The target is the bacterial phosphohistidine phosphatase SixA: MNIYLIRHGKAEPVFPGKKDDERNLTKEGSLIVEASANNWKEFVQDFDHIFTSPFIRAKQTARIISNVFHFQGNIVEDSVLAPGSVTRNIIELANAINGNDIAFIGHQPDMSYHISDFISGKEVNLKFSPSSIAKISFENGAASGKGILMFLLPPALIK

The starting binder is a nanobody, numbered sequentially along its chain: EVQLAESGGGLVEPGGSLRLSCAASGRIFSIFRMGWGRQAPGKQRELVATIYKSGDTFYVDSVKGRFTISRDNAKNTVYLQMNSLKPEDTAVYYCNALAILSPKFVEVSWGQGTQVTVSS

The two are predicted to dock like this:
């Protein structure tokens, strides 16, 4: 089982009167997501499931990734990936569907906590910029401390 | 295929309470989460509350402290206790579920909806 933890792309800043869940990707953020996802195709053939936070910036990120990979399934939006995401629920979902290559698009600091829990069971220091992806491999289903970090890729460089 | 049946809607005065329920049926391996969305006239459907198999919950900010979601796993039933109702809570309320139908097959299902009207 491979789990791919993905942070949404760069989003517009917080503005008075605009709800956090309604913040869009910036134009630059969208371009970086697309460029990053194209680079991932050298390491990832296909996803069999794509789950995303219901927040607009995460849904937009998932749509771009789906288009780049020509994903044939349905993107599933679920509050399990909303800010405050808890790793035990991601483990339960991944094991229940028992997929081969499962993508989860969410937020920081949640993604760093999920990576840490999967590979160590303890918090580890890591940087996870917008549009980053981490691949974690499991031999016998997802479990705390049983994952192998196969790669962590920062966003594509755009000058 | 999952079937969702909502009940408990109706007319209530501002400040009043309602309890919605929704039962899931069909060929289901397990239900990962159940929840409620709502759609007011002329508006997009919005998420209201979610409860996971673990018992963890999520609420949108506009209902926090007023609405409580709970789940009876033995009956595959979800409940929404709605207190301190306001006119802006007027909507059709839809039950939803993310169900595992068999290994590797997931379905997101929505019910037919139940009308909630908050009016004096």

All structures and outcomes here are computed rather than measured, with each effect inferred by comparing predicted interfaces.

## Trial 1: positions 52 and 104

The binder gets glutamine in place of Tyr52 and leucine in place of Lys104. Tyr52, in CDR2, hydrogen-bonds to the target's Asp78, Ser79 and Val80 backbone, and rests against Val80. Lys104, in CDR3, pairs backbones with the target's Ile97 and leans on Asn98.

With these swaps installed, the binder is predicted to be far inferior, and the starting design remains the template. The variant has no reliable placement on the target. Glutamine can hydrogen-bond but lacks tyrosine's reach and flat ring, a plausible cost, though either swap could be responsible.

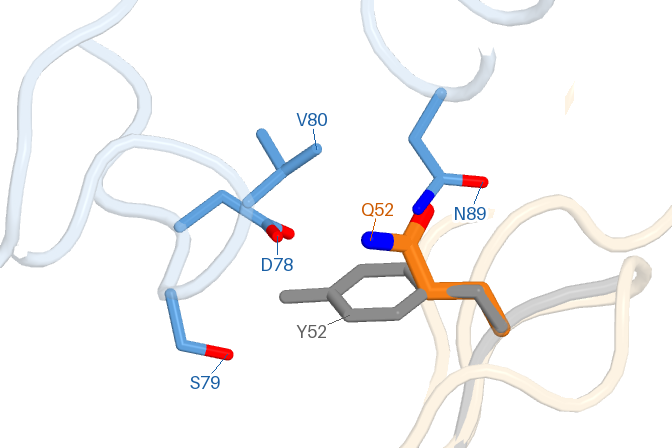
Glutamine in place of Tyr52, overlaid on the template's pose near target Asp78, Ser79, Val80 and Asn89, with the old side chain gray, the new one orange and target residues blue. These views use one predicted model apiece and draw its polar contacts as dashes; only those that persist from model to model count as bonds in the text.

## Trial 2: position 58

Histidine goes in place of Phe58, a CDR2 residue with no consistent target contact.

If this swap is introduced, the expected verdict for binding is essentially no change, and the template stays. His58 finds no lasting partner either, while the binder's Lys104 slips off target Asn98. Trading one ring for another probably matters little where neither is engaged.

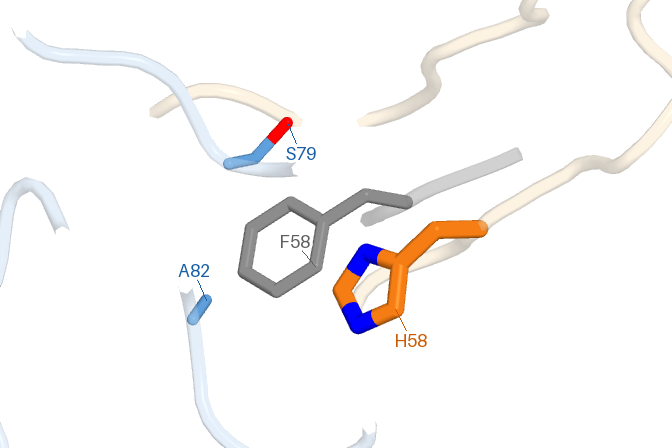
Histidine in place of Phe58, with target Ser79 and Ala82.

## Trial 3: positions 52 and 58

This trial puts histidine in place of Tyr52 and leucine in place of Phe58. The tyrosine grips the target's Asp78 to Val80 stretch, while the phenylalanine has no regular partner.

In the predictions, the pair appears to compromise binding severely, so it is dropped. No convincing complex emerges. Histidine may be too short to reproduce tyrosine's hydrogen bonds, although Leu58 could share the blame.

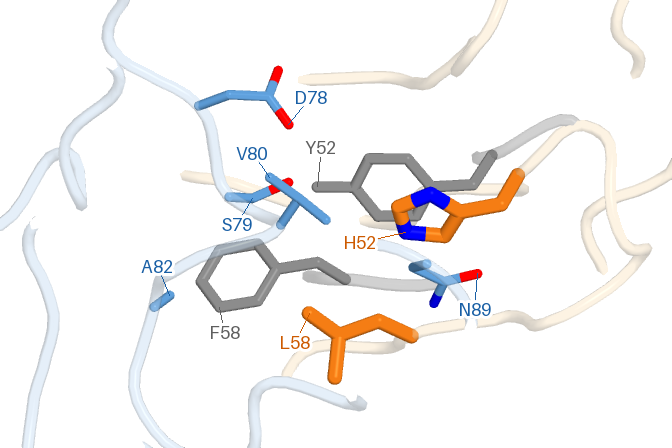
Histidine in place of Tyr52 and leucine in place of Phe58, with target Asp78, Ser79, Val80, Ala82 and Asn89.

## Trial 4: positions 32 and 104

Next come tyrosine in place of Phe32 and asparagine in place of Lys104. Phe32, in CDR1, nestles against the target's Val80, Asn89, Glu92 and Leu93, all in helices. Lys104 meets target Ile97 and Asn98.

The thing to know about this pair is that it weakens the modelled interaction, leaving the template unchanged. Tyr32 keeps most of the packing and hydrogen-bonds to the target's Asn89 backbone. Asn104 only grazes target His49 and Asn98, while the binder's Ile100 and Pro103 pick up target Ile97 and Asn98, respectively. CDR3 seems to resettle, but the two swaps' effects cannot be separated.

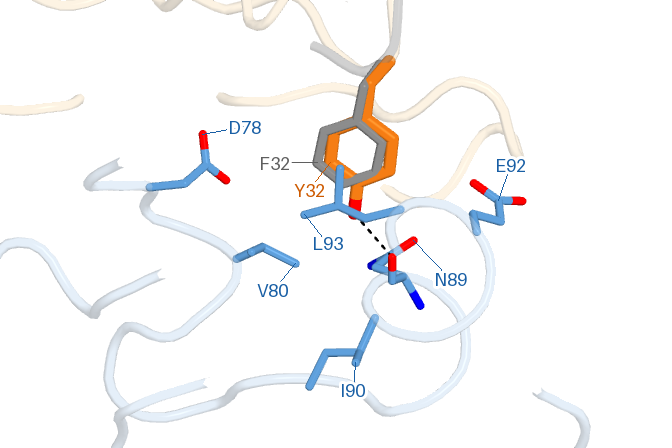
Tyrosine in place of Phe32, with target Val80, Asn89, Glu92 and Leu93.

## Trial 5: positions 100 and 104

CDR3 receives tyrosine in place of Ile100 and methionine in place of Lys104. Ile100 sits against the target's Ala96, just beside Lys104's partners, Ile97 and Asn98.

The predicted outcome is a large loss of affinity, and neither swap is kept. The binder's position becomes uncertain. A bulky ring might crowd the end of this target helix, or the lysine's charge might be missed.

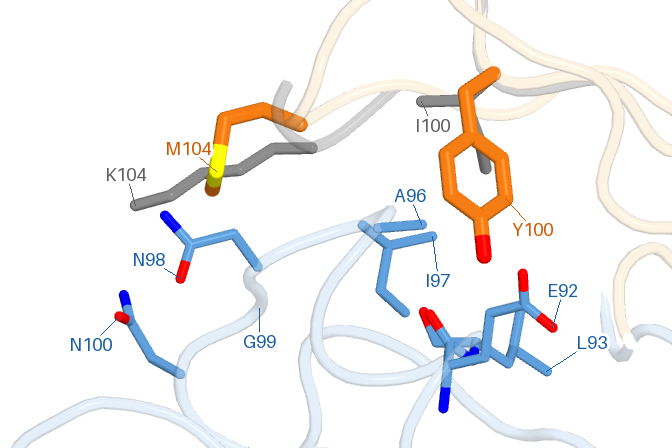
Tyrosine in place of Ile100 and methionine in place of Lys104, overlaid on the template's pose near target Ala96, Ile97 and Asn98.

## Trial 6: positions 33 and 53

The swaps are serine in place of Arg33 and arginine in place of Lys53. Arg33, in CDR1, lies against the target's Asp78 and forms a salt bridge with it. Lys53, in CDR2, touches target Glu92.

With both installed, the binder is expected to be much poorer, so the template stands. No dependable pose is found. Serine has neither arginine's length nor its charge, making it a likelier culprit than the conservative swap at 53, though neither is tested alone.

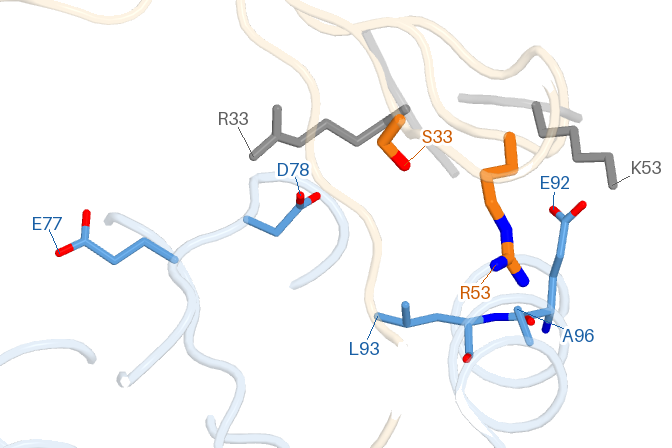
Serine in place of Arg33 and arginine in place of Lys53, overlaid on the template's pose near target Asp78 and Glu92.

## Trial 7: position 50

Histidine goes in place of Thr50, a CDR2 residue that just brushes the target's Ser79.

If it is introduced, the computed verdict for binding is improvement, and this variant becomes the template. His50 both presses against Ser79 and hydrogen-bonds to it, although the binder's Arg33 loses its packing against target Asp78. In this setting, the larger polar side chain probably spans a gap that threonine leaves open.

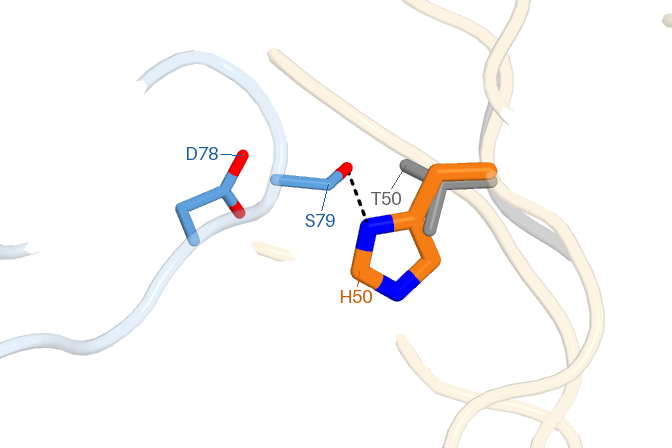
Histidine in place of Thr50, with target Asp78 and Ser79.

## Trial 8: position 32

On the His50 template, the only swap is tyrosine in place of Phe32, whose ring contacts the target's Val80, Asn89, Glu92 and Leu93.

According to the predictions, it appears to compromise binding, and it is set aside. Tyr32 leaves all four partners to lie against target Ala96 and hydrogen-bond to its backbone. With the surrounding loop as it stands, that bond apparently does not repay the lost packing.

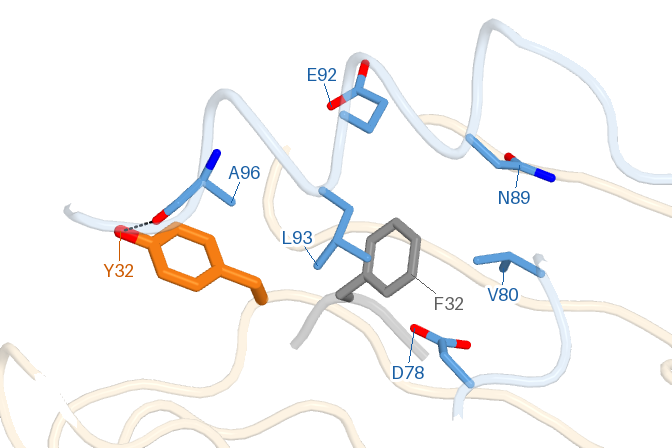
Tyrosine in place of Phe32, with target Val80, Asn89, Glu92, Leu93 and Ala96.

## Trial 9: positions 29 and 32

CDR1 now takes serine in place of Phe29 and tyrosine in place of Phe32. Phe29 has no lasting target contact, while Phe32 has the same four partners as before.

What matters about this pair is that it strengthens the predicted interaction, and both swaps enter the template. Tyr32 hydrogen-bonds to the target's Leu93 backbone and nestles against Leu93 and Ala96. The binder's Pro103 also gains a backbone hydrogen bond to target His49.

Ser29 makes no steady contact, yet it is the only difference from trial 8. Removing the bulky Phe29 may let CDR1 seat the tyrosine better. Whether serine would help without Tyr32 is untested.

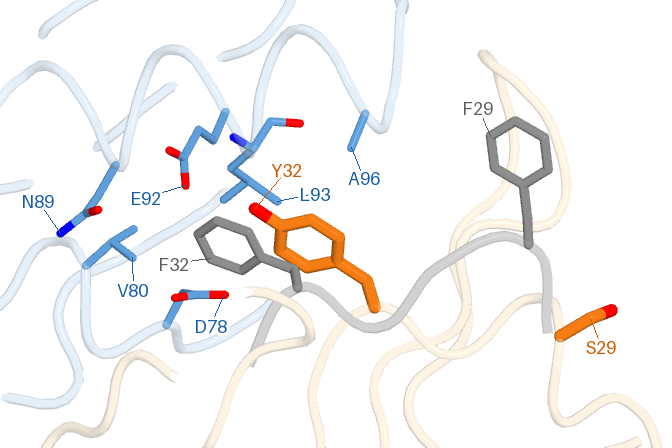
Serine in place of Phe29 and tyrosine in place of Phe32, with target Val80, Asn89, Glu92, Leu93 and Ala96.

## Trial 10: positions 52 and 98

Here the binder gets glutamate in place of Tyr52 and serine in place of Leu98. In this template, Tyr52 hydrogen-bonds to the target's Asp78 and lies against Asp78 and Val80. Leu98, in CDR3, touches target Val76.

The forecast is a steep loss of affinity, so the template holds. The variant cannot be placed with confidence. Like the earlier replacements at 52, glutamate lacks tyrosine's large ring, and it may also repel Asp78. Losing leucine's hydrophobic contact could add to the damage.

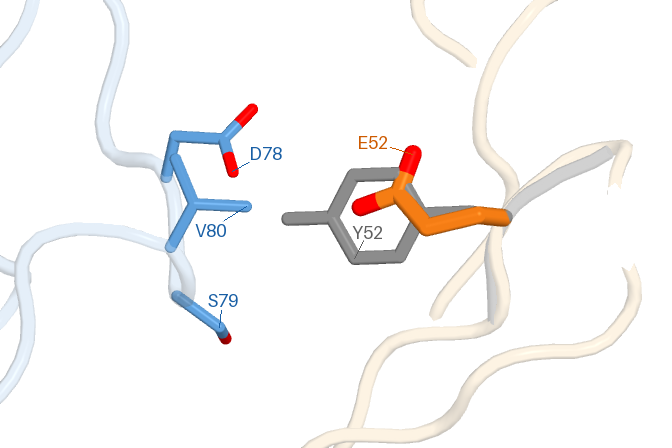
Glutamate in place of Tyr52, overlaid on the template's pose near target Asp78, Ser79 and Val80.

## Trial 11: positions 28 and 50

This trial puts threonine in place of both Ile28 and His50. Ile28, in CDR1, has no regular target partner. His50 rests on the target's Asp78 and hydrogen-bonds to Ser79.

With the two threonines installed, the binder is predicted to be superior, and it becomes the template. Thr28 makes no steady contact and Thr50 only skims Ser79, so the contacts do not explain the gain. Histidine's earlier advantage may have depended on the old CDR1, or Thr28 may outweigh its loss.

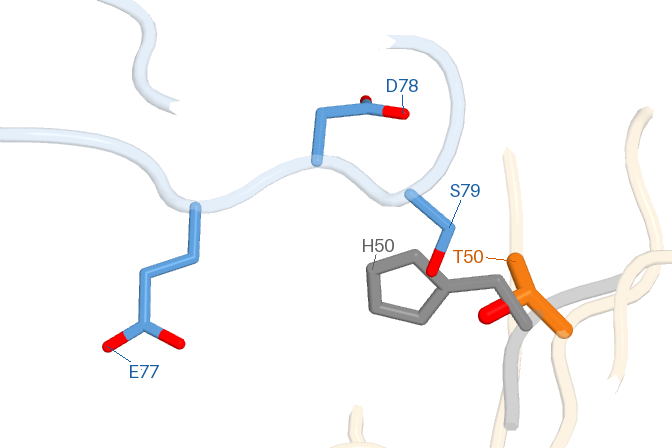
Threonine in place of His50, with target Glu77, Asp78 and Ser79.

## Trial 12: positions 33 and 103

The swaps are lysine in place of Arg33 and serine in place of Pro103. Arg33 now hydrogen-bonds to the target's Glu77 backbone, besides packing and forming a salt bridge with Asp78. Pro103, in CDR3, hydrogen-bonds through its backbone to target His49.

If both are introduced, the expected verdict for binding is severe impairment, and they are discarded. The hydrogen bonds and salt bridge survive, and the binder's Leu98 gains contact with target Val76, but Lys33 does not pack against Asp78. That seems little to explain so large a drop. Arginine's flat tip may fit better, or CDR3 may need proline's stiffness.

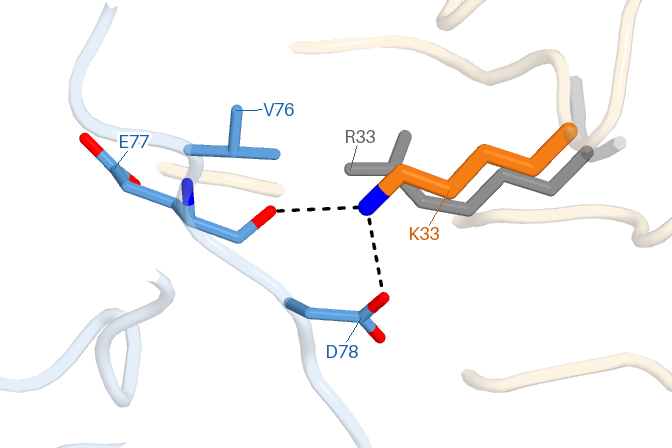
Lysine in place of Arg33, with target Val76, Glu77 and Asp78.

## Trial 13: position 33

Tyrosine goes in place of Arg33, the partner of the target's Glu77 backbone and Asp78 side chain.

In the modelling, this swap appears to compromise binding, so arginine stays. Tyr33 retains the hydrogen bond and the packing but cannot form a salt bridge. The binder's Thr50 and Tyr52 add hydrogen bonds to target Ser79 and the Val80 backbone, and Leu98 reaches target Val76. These apparently fail to compensate. Together with the lysine result, this suggests that both charge and shape count here.

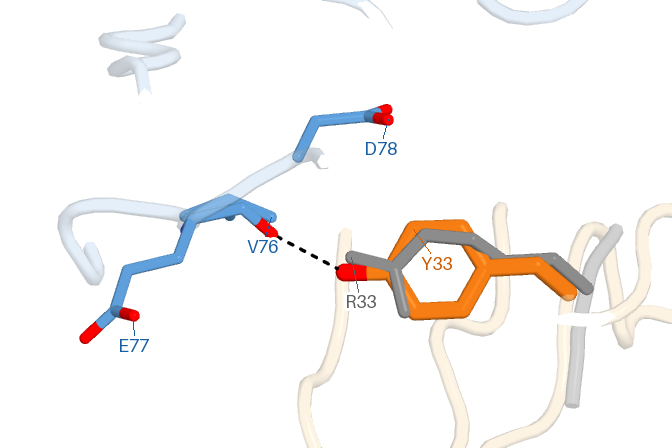
Tyrosine in place of Arg33, with target Val76, Glu77 and Asp78.

## Trial 14: position 32

The binder takes threonine in place of Tyr32, which lies against the target's Leu93 and Ala96 and hydrogen-bonds to the Leu93 backbone.

The thing to know about this swap is that it greatly weakens the predicted interaction, and the template keeps its tyrosine. Thr32 hardly reaches either partner. Elsewhere, the binder's Arg33 and Tyr52 stop packing against target Asp78, and Lys104 loses a salt bridge with target Asp48. A large ring at 32 probably steadies all three loops on the target.

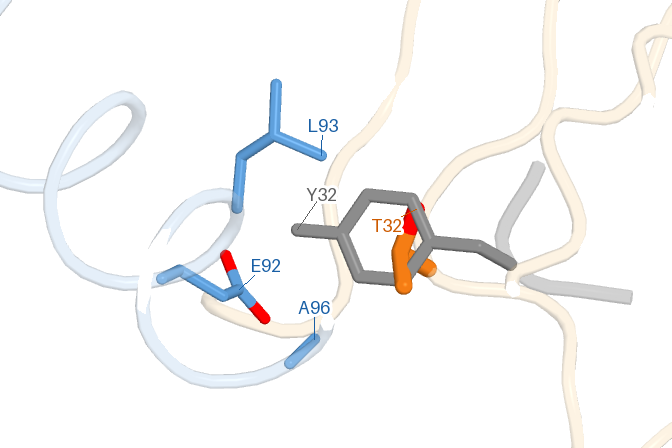
Threonine in place of Tyr32, with target Glu92, Leu93 and Ala96.

## Trial 15: positions 52 and 100

Next are arginine in place of Tyr52 and glutamate in place of Ile100. Tyr52 holds the target's Asp78 and Val80, while Ile100 covers target Ala96 and Ile97.

The computed outcome is a large loss of affinity, and neither swap goes forward. No trustworthy pose results. Arginine could in principle pair with Asp78, but may fit poorly where the tyrosine ring sat. Glutamate also brings a charge to a hydrophobic patch, so either swap could be at fault.

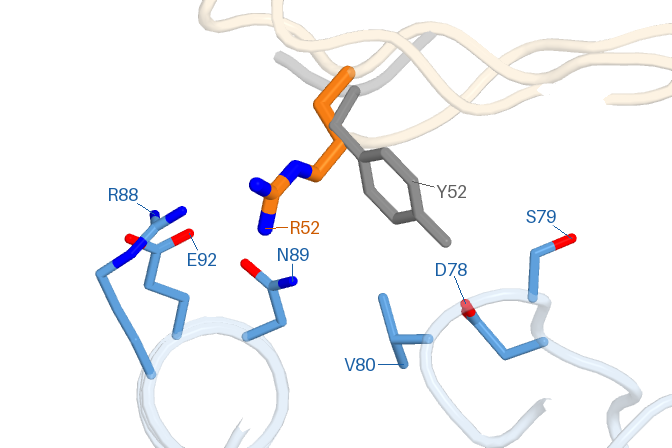
Arginine in place of Tyr52, overlaid on the template's pose near target Asp78, Ser79, Val80 and Arg88.

## Trial 16: position 54

Glycine goes in place of Ser54, a CDR2 residue that in this template only grazes the target's Glu92.

With glycine installed, the binder is predicted to be roughly equivalent, and the template keeps serine. Gly54 has no consistent target contact, suggesting that the small side chain contributes little.

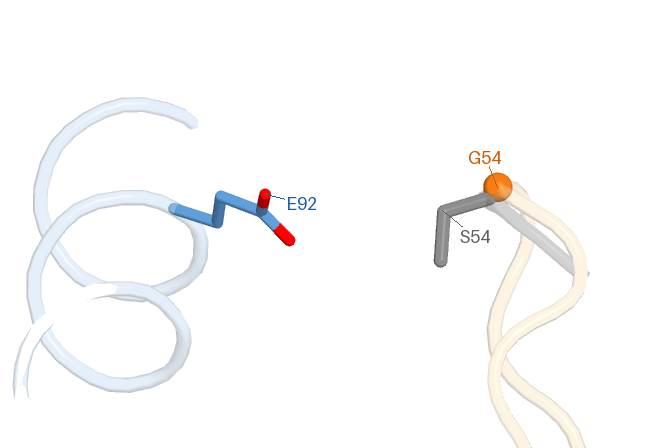
Glycine in place of Ser54, with target Glu92.

## What SixA wants from a binder

The best design overall comes from trial 11: EVQLAESGGGLVEPGGSLRLSCAASGRTSSIYRMGWGRQAPGKQRELVATIYKSGDTFYVDSVKGRFTISRDNAKNTVYLQMNSLKPEDTAVYYCNALAILSPKFVEVSWGQGTQVTVSS

It differs from the start only in CDR1, at Thr28, Ser29 and Tyr32. Its interface is modelled with confidence, and its predicted binding is far better.

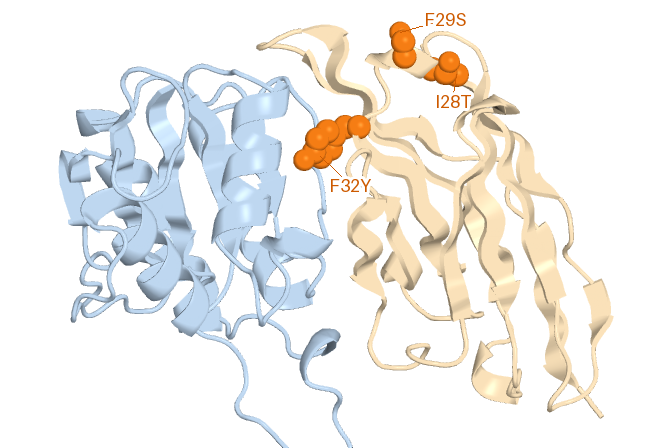
The whole final complex, with the target pale blue, the binder pale orange and side chains that differ from the start as orange spheres.

The predictions favor a firm hold on the target's Asp78, with arginine at binder position 33 supplying charge and packing, and tyrosine at 52 supplying a hydrogen bond and a ring against target Val80. Every variant without Tyr52 loses its pose, though each carries a second swap.

Against the target helix bearing Leu93, Ala96 and Ile97, they favor a large aromatic at binder position 32: tyrosine when Ser29 accompanies it, but phenylalanine alongside Phe29. The best design also keeps hydrophobic Ile100 on this helix, Pro103 beside target His49, and salt bridges from Lys104 to target Asp48 and from Asp56 to target Arg88, although none is tested alone.

Binder position 54 tolerates glycine, while the value of histidine at 50 may depend on context. Position 58 tolerates histidine in the starting design, but Phe58 ends up against target Ser79 and Val80, so that freedom may not carry over. Above all, the predictions argue against shrinking the ring at 32, replacing Arg33 or Tyr52, or assuming that an extra hydrogen bond will make up for lost packing or charge.